Engineer: A tryptophan follows two tyrosines in a loop of our target, lipoprotein Spr/probable lipoprotein NlpC, and a helical minibinder lies against that loop and the neighboring strands.

The target is: MRLPNLLTLALVTLILGGCAGGGQMHHSQTDRQSAPTASASNSETTQKLWQVFERYQGTPYRYGGMSGSGFDCSGFINTAYREGLNRRLPRTTGQMLQQGQPVSPENIAPGDIVFFRIKGKEQHAGIYMGDNRFIHASSSVGVTESELNGYYWRNRLSSARRFLPNR

The starting binder is: QESDEELLRLFEEFRRSGGSPEWARRVLREFRRLRGGDDDEDEDDFEDEEELYLQAERRYFELLRRREERQQQQ

Predicted starting complex, target first:
């Protein structure tokens, strides 16, 4: 069921008091109390990224573009991270490929940057949103969403990078 | 809307085919017929299979978004 797309992930309360020491249940109160569960973090992350996507869906592709008048692939990714998650990423696809944590295909999670080889070059990127979907600025159709295992994309996926902490 | 649901059924067949160019051409033709009606040219031929697939994929997600929006308004 795709209803509601932005809220398919569970919301989990962040507040859980630290446990008393002893028995390996109480290692670091800061880590346990301050970190949301992976499921909750993914839900909030995808919700915010989808909101940015909805704002810019259909915006034309423009080489070097970084605004609502036109985006290139890294320009849209940067805008989505800045506006949705209040984070800055490297400015270019090439820099993104060399930074962040490498992610194996089976561990790709919402928020991860996915990279594709086009005509033998890793020149395109998008943001994975979960459920086999990613958002990106396509040179053909502008800001859109696509399926990671779709006909065109599944044999072009080359790598993934994670820039979000606590994954 | 009834035509959106008819189109979504056709696009699901496109997806089950693995996104074949034949199915992509068929669903895009039907999309234009049901949405554009009278003035879309028969030039729904895209020059290559990549463009054909990407346009079909785009239209599929547009239809899904419209359906979700209608369900939220009801």
């Amino acid at each position: 069921m795709r209803l509601p797309n932005l809220l398919t992930l569970a919301l989990v309360t962040l507040i859980l008091g630290g446990c008393a020491g002893g028995g390996q249940m109480h290692h670091s109160q800061t880590d346990r109390q301050s970190a949301p569960t992976a499921s909750a973090s993914n839900s909030e992350t995808t919700q915010k990224l989808w909101q940015v996507f909805e704002r810019y869906q259909g915006t034309p592709y423009r080489y070097g573009g970084m605004s609502g008048s036109g985006f290139d692939c890294s320009g849209f990714i940067n805008t989505a991270y800045r506006e949705g998650l209040n984070r800055r990423l490297p400015r270019t696809t090439g820099q993104m490929l060399q930074q962040g944590q490498p992610v194996s295909p089976e561990n790709i999670a919402p928020g991860d940057i996915v990279f594709f080889r086009i005509k033998g070059k890793e020149q395109h990127a998008g943001i994975y949103m979960g459920d086999n979907r990613f958002i990106h600025a396509s040179s053909s159709v502008g800001v859109t969403e696509s399926e990671l295992n779709g006909y065109y994309w599944r044999n072009r996926l080359s790598s993934a990078r994670r820039f979000l902490p606590n994954r | 809307q009834e035509s959106d649901e008819e189109l979504l059924r056709l696009f699901e067949e496109f997806r089950r085919s693995g996104g074949s160019p034949e199915w992509a051409r068929r669903v895009l033709r039907e999309f234009r017929r049901l949405r554009g009606g009278d003035d879309d040219e028969d030039e729904d031929d895209f020059e290559d299979e990549e463009e054909l697939y990407l346009q079909a994929e785009r239209r599929y997600f547009e239809l899904l978004r419209r359906r979700e929006e209608r369900q939220q308004q009801q």

Analyst: All structures and binding effects here are computed, not measured. That tryptophan is W153, and every residue numbered above 100 is the target's. The binder's third helix runs across the site, while R15, on its first helix, forms a salt bridge with target E147.

Engineer: What happens with R to L at position 58 and E to W at position 68, both on the third helix?

Analyst: The modelled interface deteriorates. R58 rests against target V141, while E68 has no consistent partner. The variant has no reliable placement, so neither mutation can be singled out.

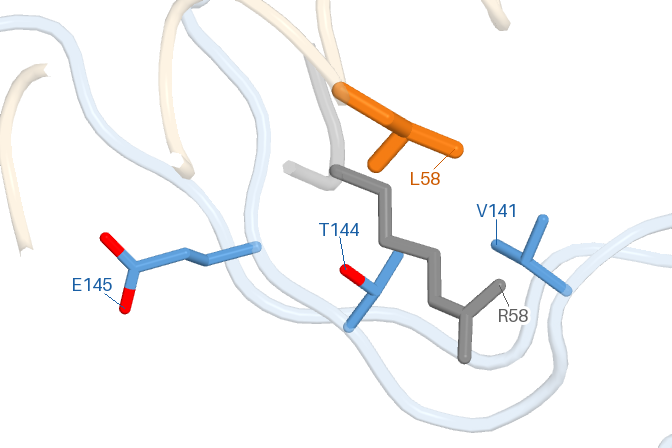
R to L at position 58 near target V141, T144 and E145, with the old side chain gray, the new one orange and target residues blue. Dashes in these pictures mark polar contacts in a single prediction; the text counts only contacts that most of the models share.

Engineer: And E to D at position 57, on the same helix?

Analyst: Computed binding goes down. E57 hydrogen-bonds to target S146, W153 and the backbone of E147. Aspartate keeps the charge but is one carbon shorter, and in this setting it may not reach them all. Its placement is uncertain.

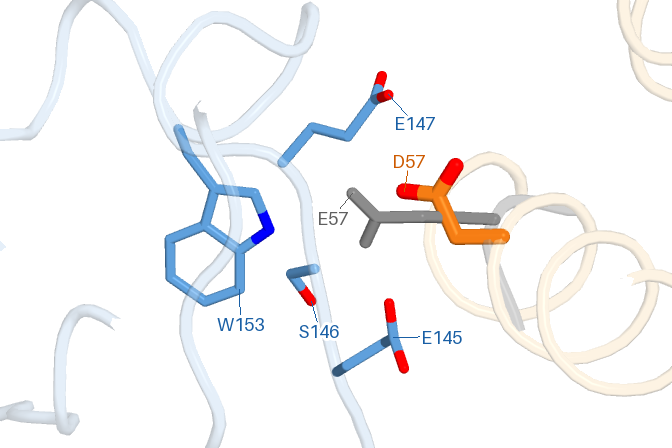
E to D at position 57, with target S146, E147 and W153.

Engineer: How about E to S at position 51?

Analyst: The modelled interface is essentially unchanged, so the starting design remains the current lead. E51 lies against target S140 and the smaller serine does not, which suggests that contact matters little.

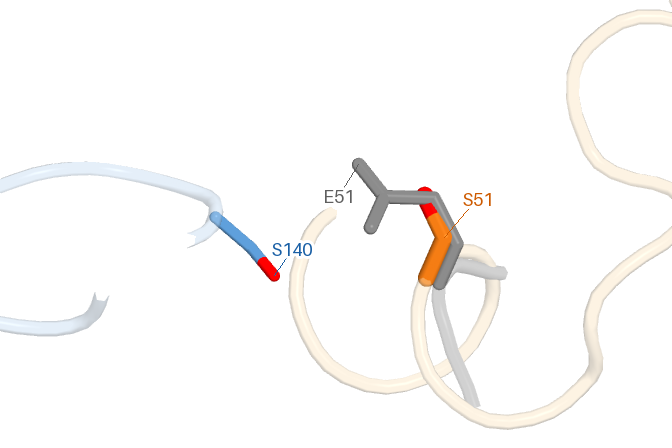
E to S at position 51, with target S140.

Engineer: What does Y to F at position 53 do?

Analyst: The variant is predicted to bind more weakly. Y53 leans on target G150, Y151 and Y152. Phenylalanine lacks only the hydroxyl, yet has no dependable pose. The hydroxyl shows no hydrogen bond to the target, so the contacts leave this unexplained.

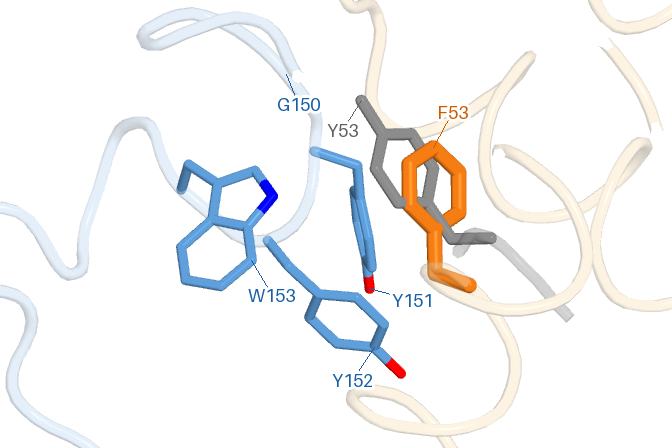
Y to F at position 53, with target G150, Y151 and Y152.

Engineer: And L to V at position 54?

Analyst: Computed binding goes up, and this becomes the current lead. Leucine touches target W153, whereas valine meets V141. Binder E49 also gains contact with target Y152 and a salt bridge with R156. A shorter hydrophobic side chain may let the helix settle more snugly.

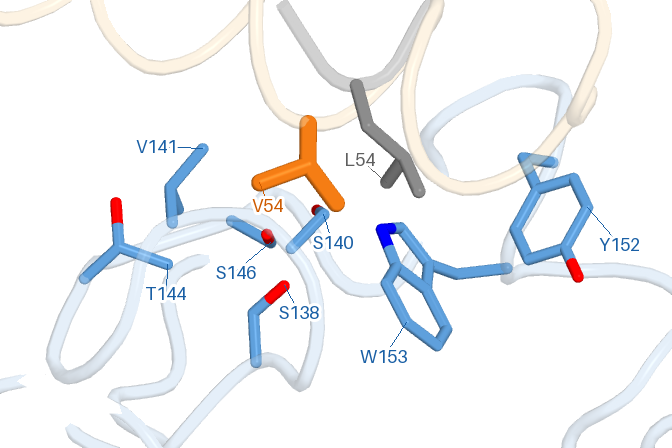
L to V at position 54, with target V141, Y152 and W153.

Engineer: Suppose we combine V to P at position 54, R to S at position 58 and F to L at position 61.

Analyst: The modelled interface deteriorates sharply, with no trustworthy pose. In the current lead, V54 meets target V141, R58 grazes T144, and F61 covers R133, E145, S146 and E147. Proline can disrupt a helix and leucine covers less than a ring, but their effects cannot be separated.

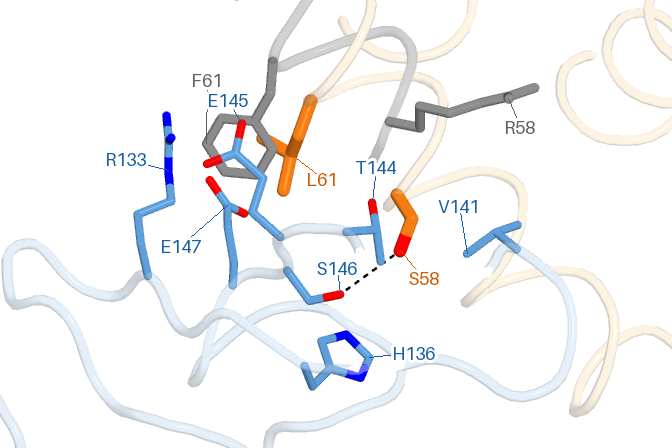
F to L at position 61 and R to S at position 58, with target R133 and T144 to E147.

Engineer: What about E to I at position 50, E to N at position 57 and F to M at position 61?

Analyst: Predicted binding is much weaker. E50 lies on target Y152 and W153, E57 supplies hydrogen bonds, and F61 covers the strand. Altering them together may remove too much support, and the binder has no settled position.

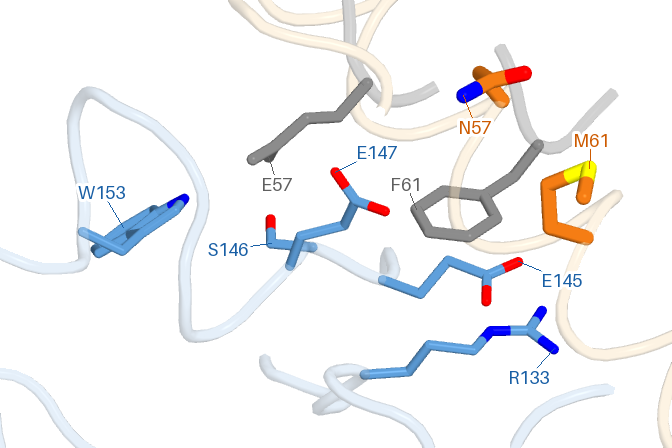
F to M at position 61 and E to N at position 57, with target R133, S146, E147 and W153.

Engineer: On the first helix, what comes of R to H at position 15?

Analyst: Computed binding holds about level, and the current lead stays. Histidine trades the salt bridge with target E147 for a hydrogen bond and packing against the same residue, apparently an even exchange.

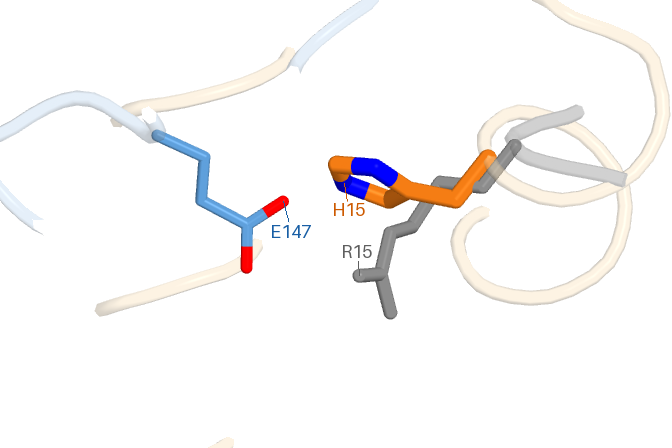
R to H at position 15, with target E147.

Engineer: And V to R at position 54?

Analyst: Computed binding drops steeply. Valine sits against the nonpolar target V141. A long, charged arginine probably fits that space poorly, although no clear pose emerges to show it.

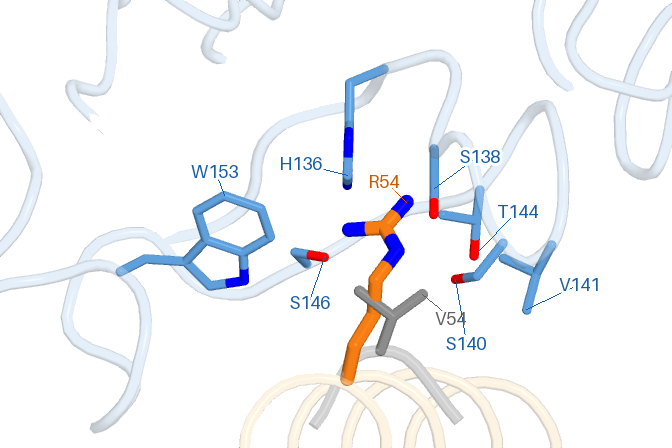
V to R at position 54, with target S138, V141 and W153.

Engineer: Take E to K at position 49, E to G at position 57 and R to A at position 65.

Analyst: That variant is predicted to bind far more weakly, and its placement is unresolved. Lysine reverses the charge that pairs with target R156, glycine removes the side chain that bonds to S146 and W153, and alanine cannot keep R65's salt bridge with E145. Any of these could contribute.

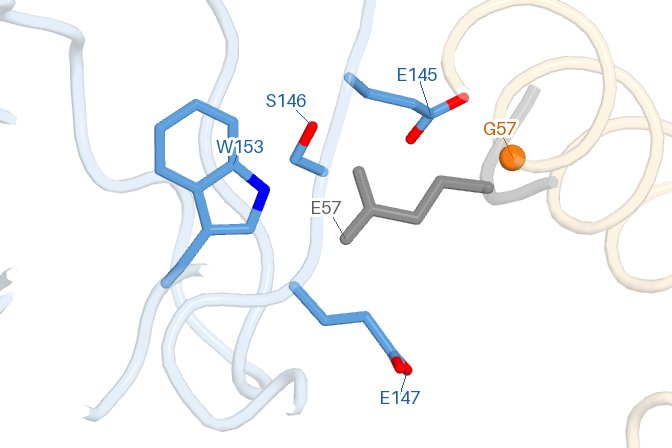
E to G at position 57, with target S146, E147 and W153.

Engineer: What of E to L at position 50, E to Y at position 51 and Y to L at position 53?

Analyst: The modelled interface deteriorates greatly. In the current lead, E50 touches target Y152 and W153, E51 touches S140, and Y53 touches Y151 and Y152. The variant finds no convincing pose, which suggests that an aromatic loop does not welcome just any hydrophobic partners.

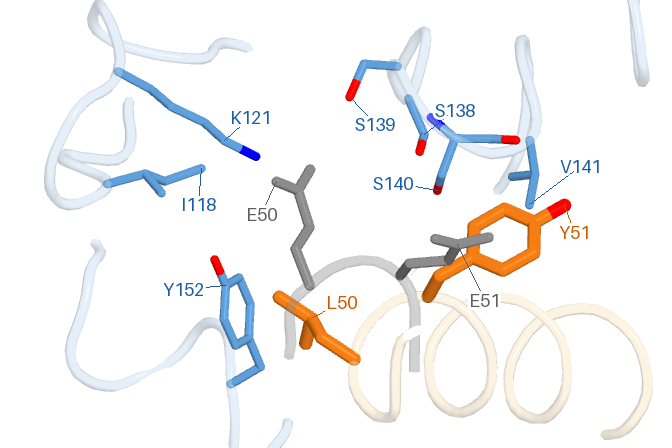
E to L at position 50 and E to Y at position 51, with target K121, S140 and Y152.

Engineer: How do R to K at position 15, G to L at position 36 and E to D at position 57 fare?

Analyst: The modelled interface improves, and all three carry forward into the current lead. K15 keeps the salt bridge with target E147, and position 36, on the second helix, stays out of steady contact. D57 retains the hydrogen bond to E147's backbone but loses those to S146 and W153, and lies near E147's like charge. These contacts do not explain the gain. Aspartate alone is unfavorable in the starting design, so its effect may depend on the surrounding sequence.

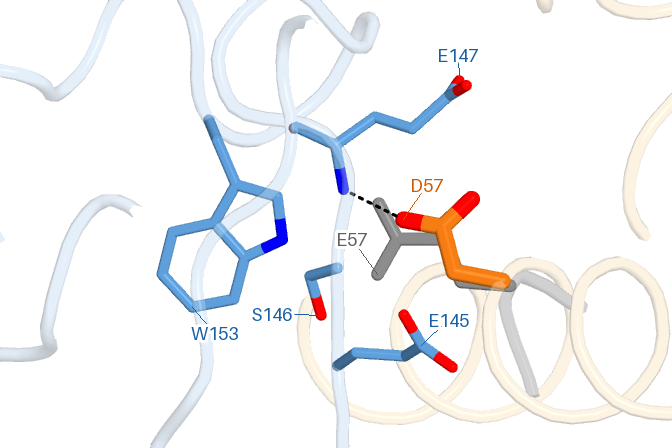
E to D at position 57, with target S146, E147 and W153.

Engineer: And E to S at position 51 with Y to N at position 53?

Analyst: This variant is predicted to bind more tightly and becomes the current lead. S51 only brushes target S140. N53 still lies on Y151 and Y152, but its amide now hydrogen-bonds to their backbone. Binder F14 and A24 close in on Y151, and G18's backbone bonds to target R154, though E50 loses a salt bridge with target K121. Serine alone is neutral in the starting design, so asparagine is the likelier cause, without being isolated.

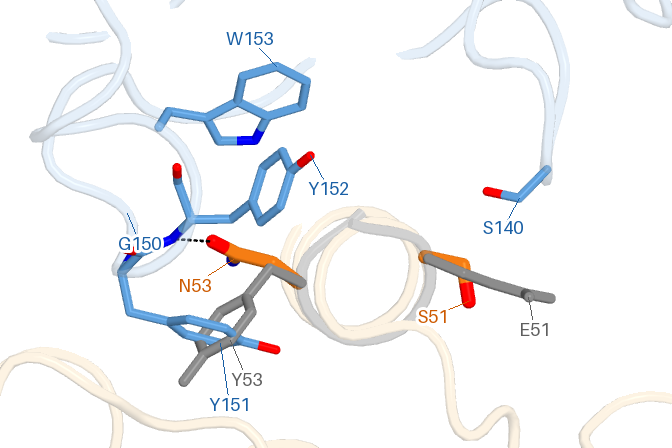
Y to N at position 53 and E to S at position 51, with target S140, Y151 and Y152.

Engineer: What about S to E at position 20, in a loop, and R to A at position 26, on the second helix?

Analyst: Computed binding falls a long way. E20 presses on target Y151, which serine only skims, while position 26 has no steady contact either way. The binder shifts. G18 and N53 gain hydrogen bonds, but F14, A24 and E49 all lose hold of Y151. The larger glutamate may crowd that ring, though losing R26 could also affect the fold.

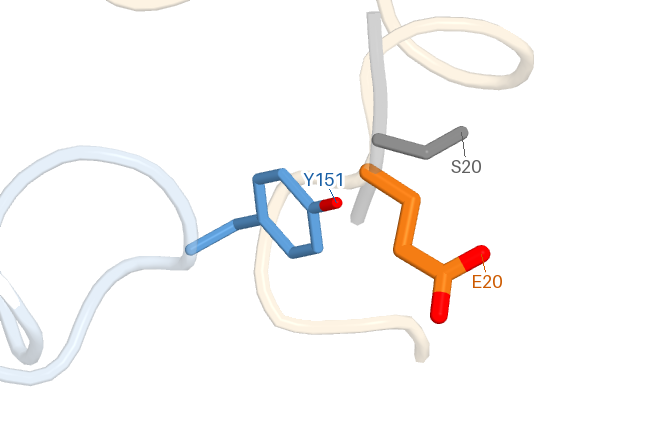
S to E at position 20, with target Y151.

Engineer: And K to R at position 15?

Analyst: The modelled interface deteriorates markedly. Both residues pack against target E147 and form the salt bridge, but N53 loses its hydrogen bond to Y151's backbone. The bulkier arginine may nudge this arrangement out of place, though the visible change is small for such a loss.

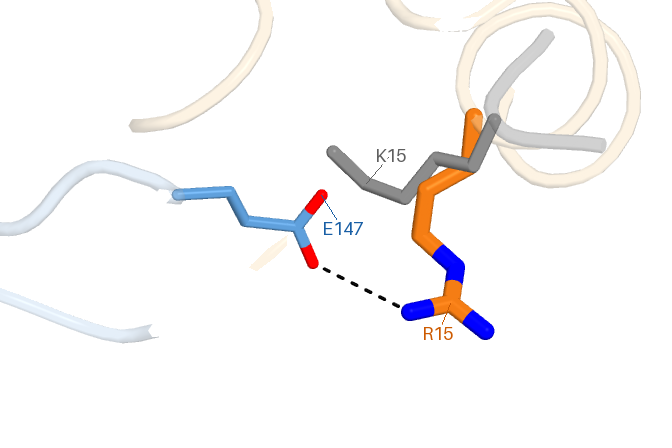
K to R at position 15, with target E147.

Engineer: Consider E to M at position 49, N to M at position 53 and R to F at position 58.

Analyst: Predicted binding is far weaker, and no firm pose remains. E49 and N53 hold target Y151 and Y152, and R58 rests on V141. Methionine cannot reproduce the amide's hydrogen bonds, which is one plausible cause among the three mutations.

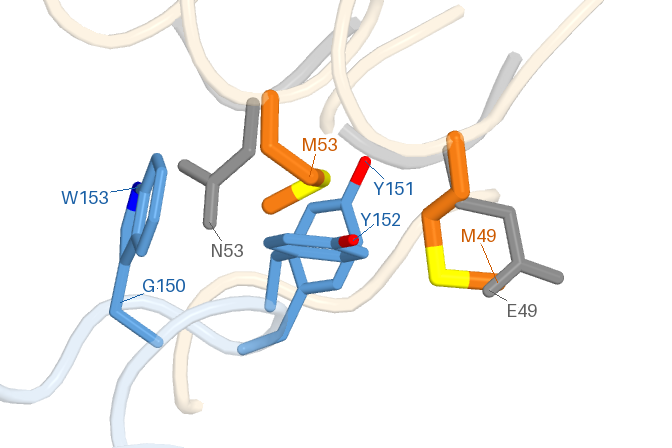
N to M at position 53 and E to M at position 49, with target Y151, Y152 and W153.

Engineer: What does F to L at position 14 do?

Analyst: Computed binding goes down sharply. F14, on the first helix, packs against target Y151, while leucine makes no lasting contact. The ring's reach and flat face seem to matter.

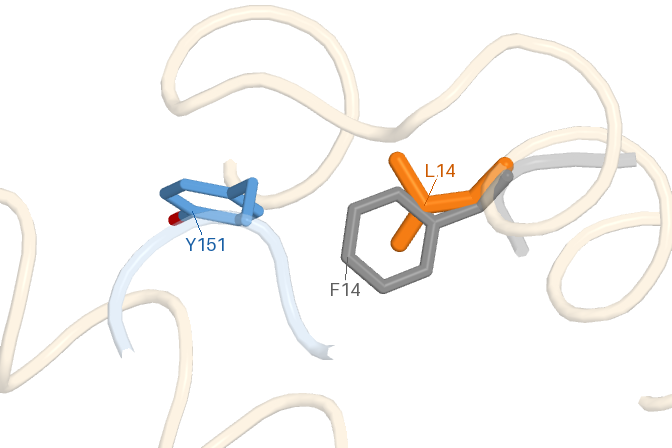
F to L at position 14, with target Y151.

Engineer: And N to Y at position 53 with Q to H at position 55?

Analyst: The variant is predicted to bind more weakly. H55 lies more fully on target V141 than glutamine does, and V54 picks up S138. Tyrosine still touches Y151 and Y152, but the hydrogen bonds disappear, as do the contacts from F14, G18 and A24. That points toward position 53, although histidine may contribute.

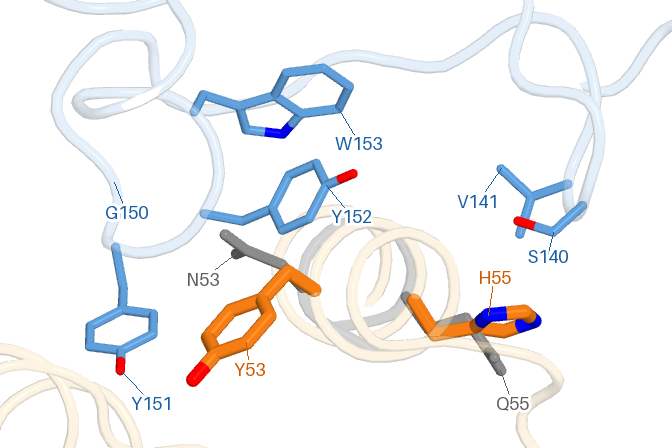
N to Y at position 53 and Q to H at position 55, with target V141, Y151 and Y152.

Engineer: Which design comes out best overall?

Analyst: The current lead, carrying K15, L36, S51, N53, V54 and D57. It is predicted to bind far more tightly than the start, with a confidently modelled interface.

Its sequence is: QESDEELLRLFEEFKRSGGSPEWARRVLREFRRLRLGDDDEDEDDFEDEESLNVQADRRYFELLRRREERQQQQ

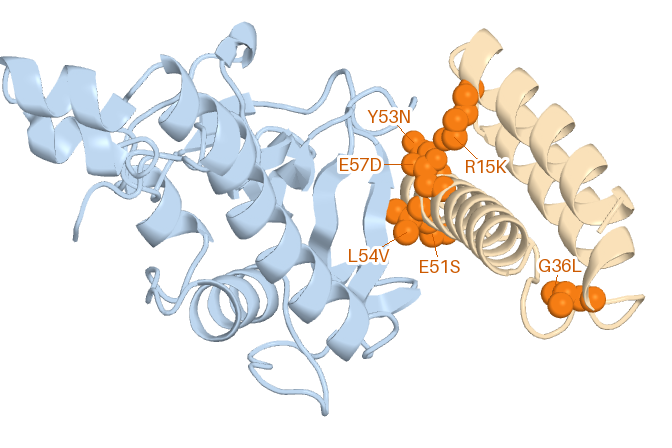
The final complex, with the target pale blue, the binder pale orange and the side chains that differ from the start as orange spheres.

Engineer: So what does this target want from a binder?

Analyst: The predictions favor surrounding target Y151, with an aromatic ring at binder position 14, compact P21 and A24 alongside, and an asparagine at 53 bonding to the loop's backbone. They favor a small hydrophobic residue at 54 against V141 and W153, and in this design lysine over arginine at 15 opposite E147. The best design also keeps E49 and E50 on Y152, an acidic residue at 57 bonding to E147's backbone, R58 on V141 and F61 across the strand, though the evidence for these comes mostly from combined mutations or contacts alone.

The predictions argue against arginine at 54 and leucine at 14 and, less directly, against proline within the third helix, a large residue at 20, or trading the polar contacts around the aromatic loop for hydrophobic bulk.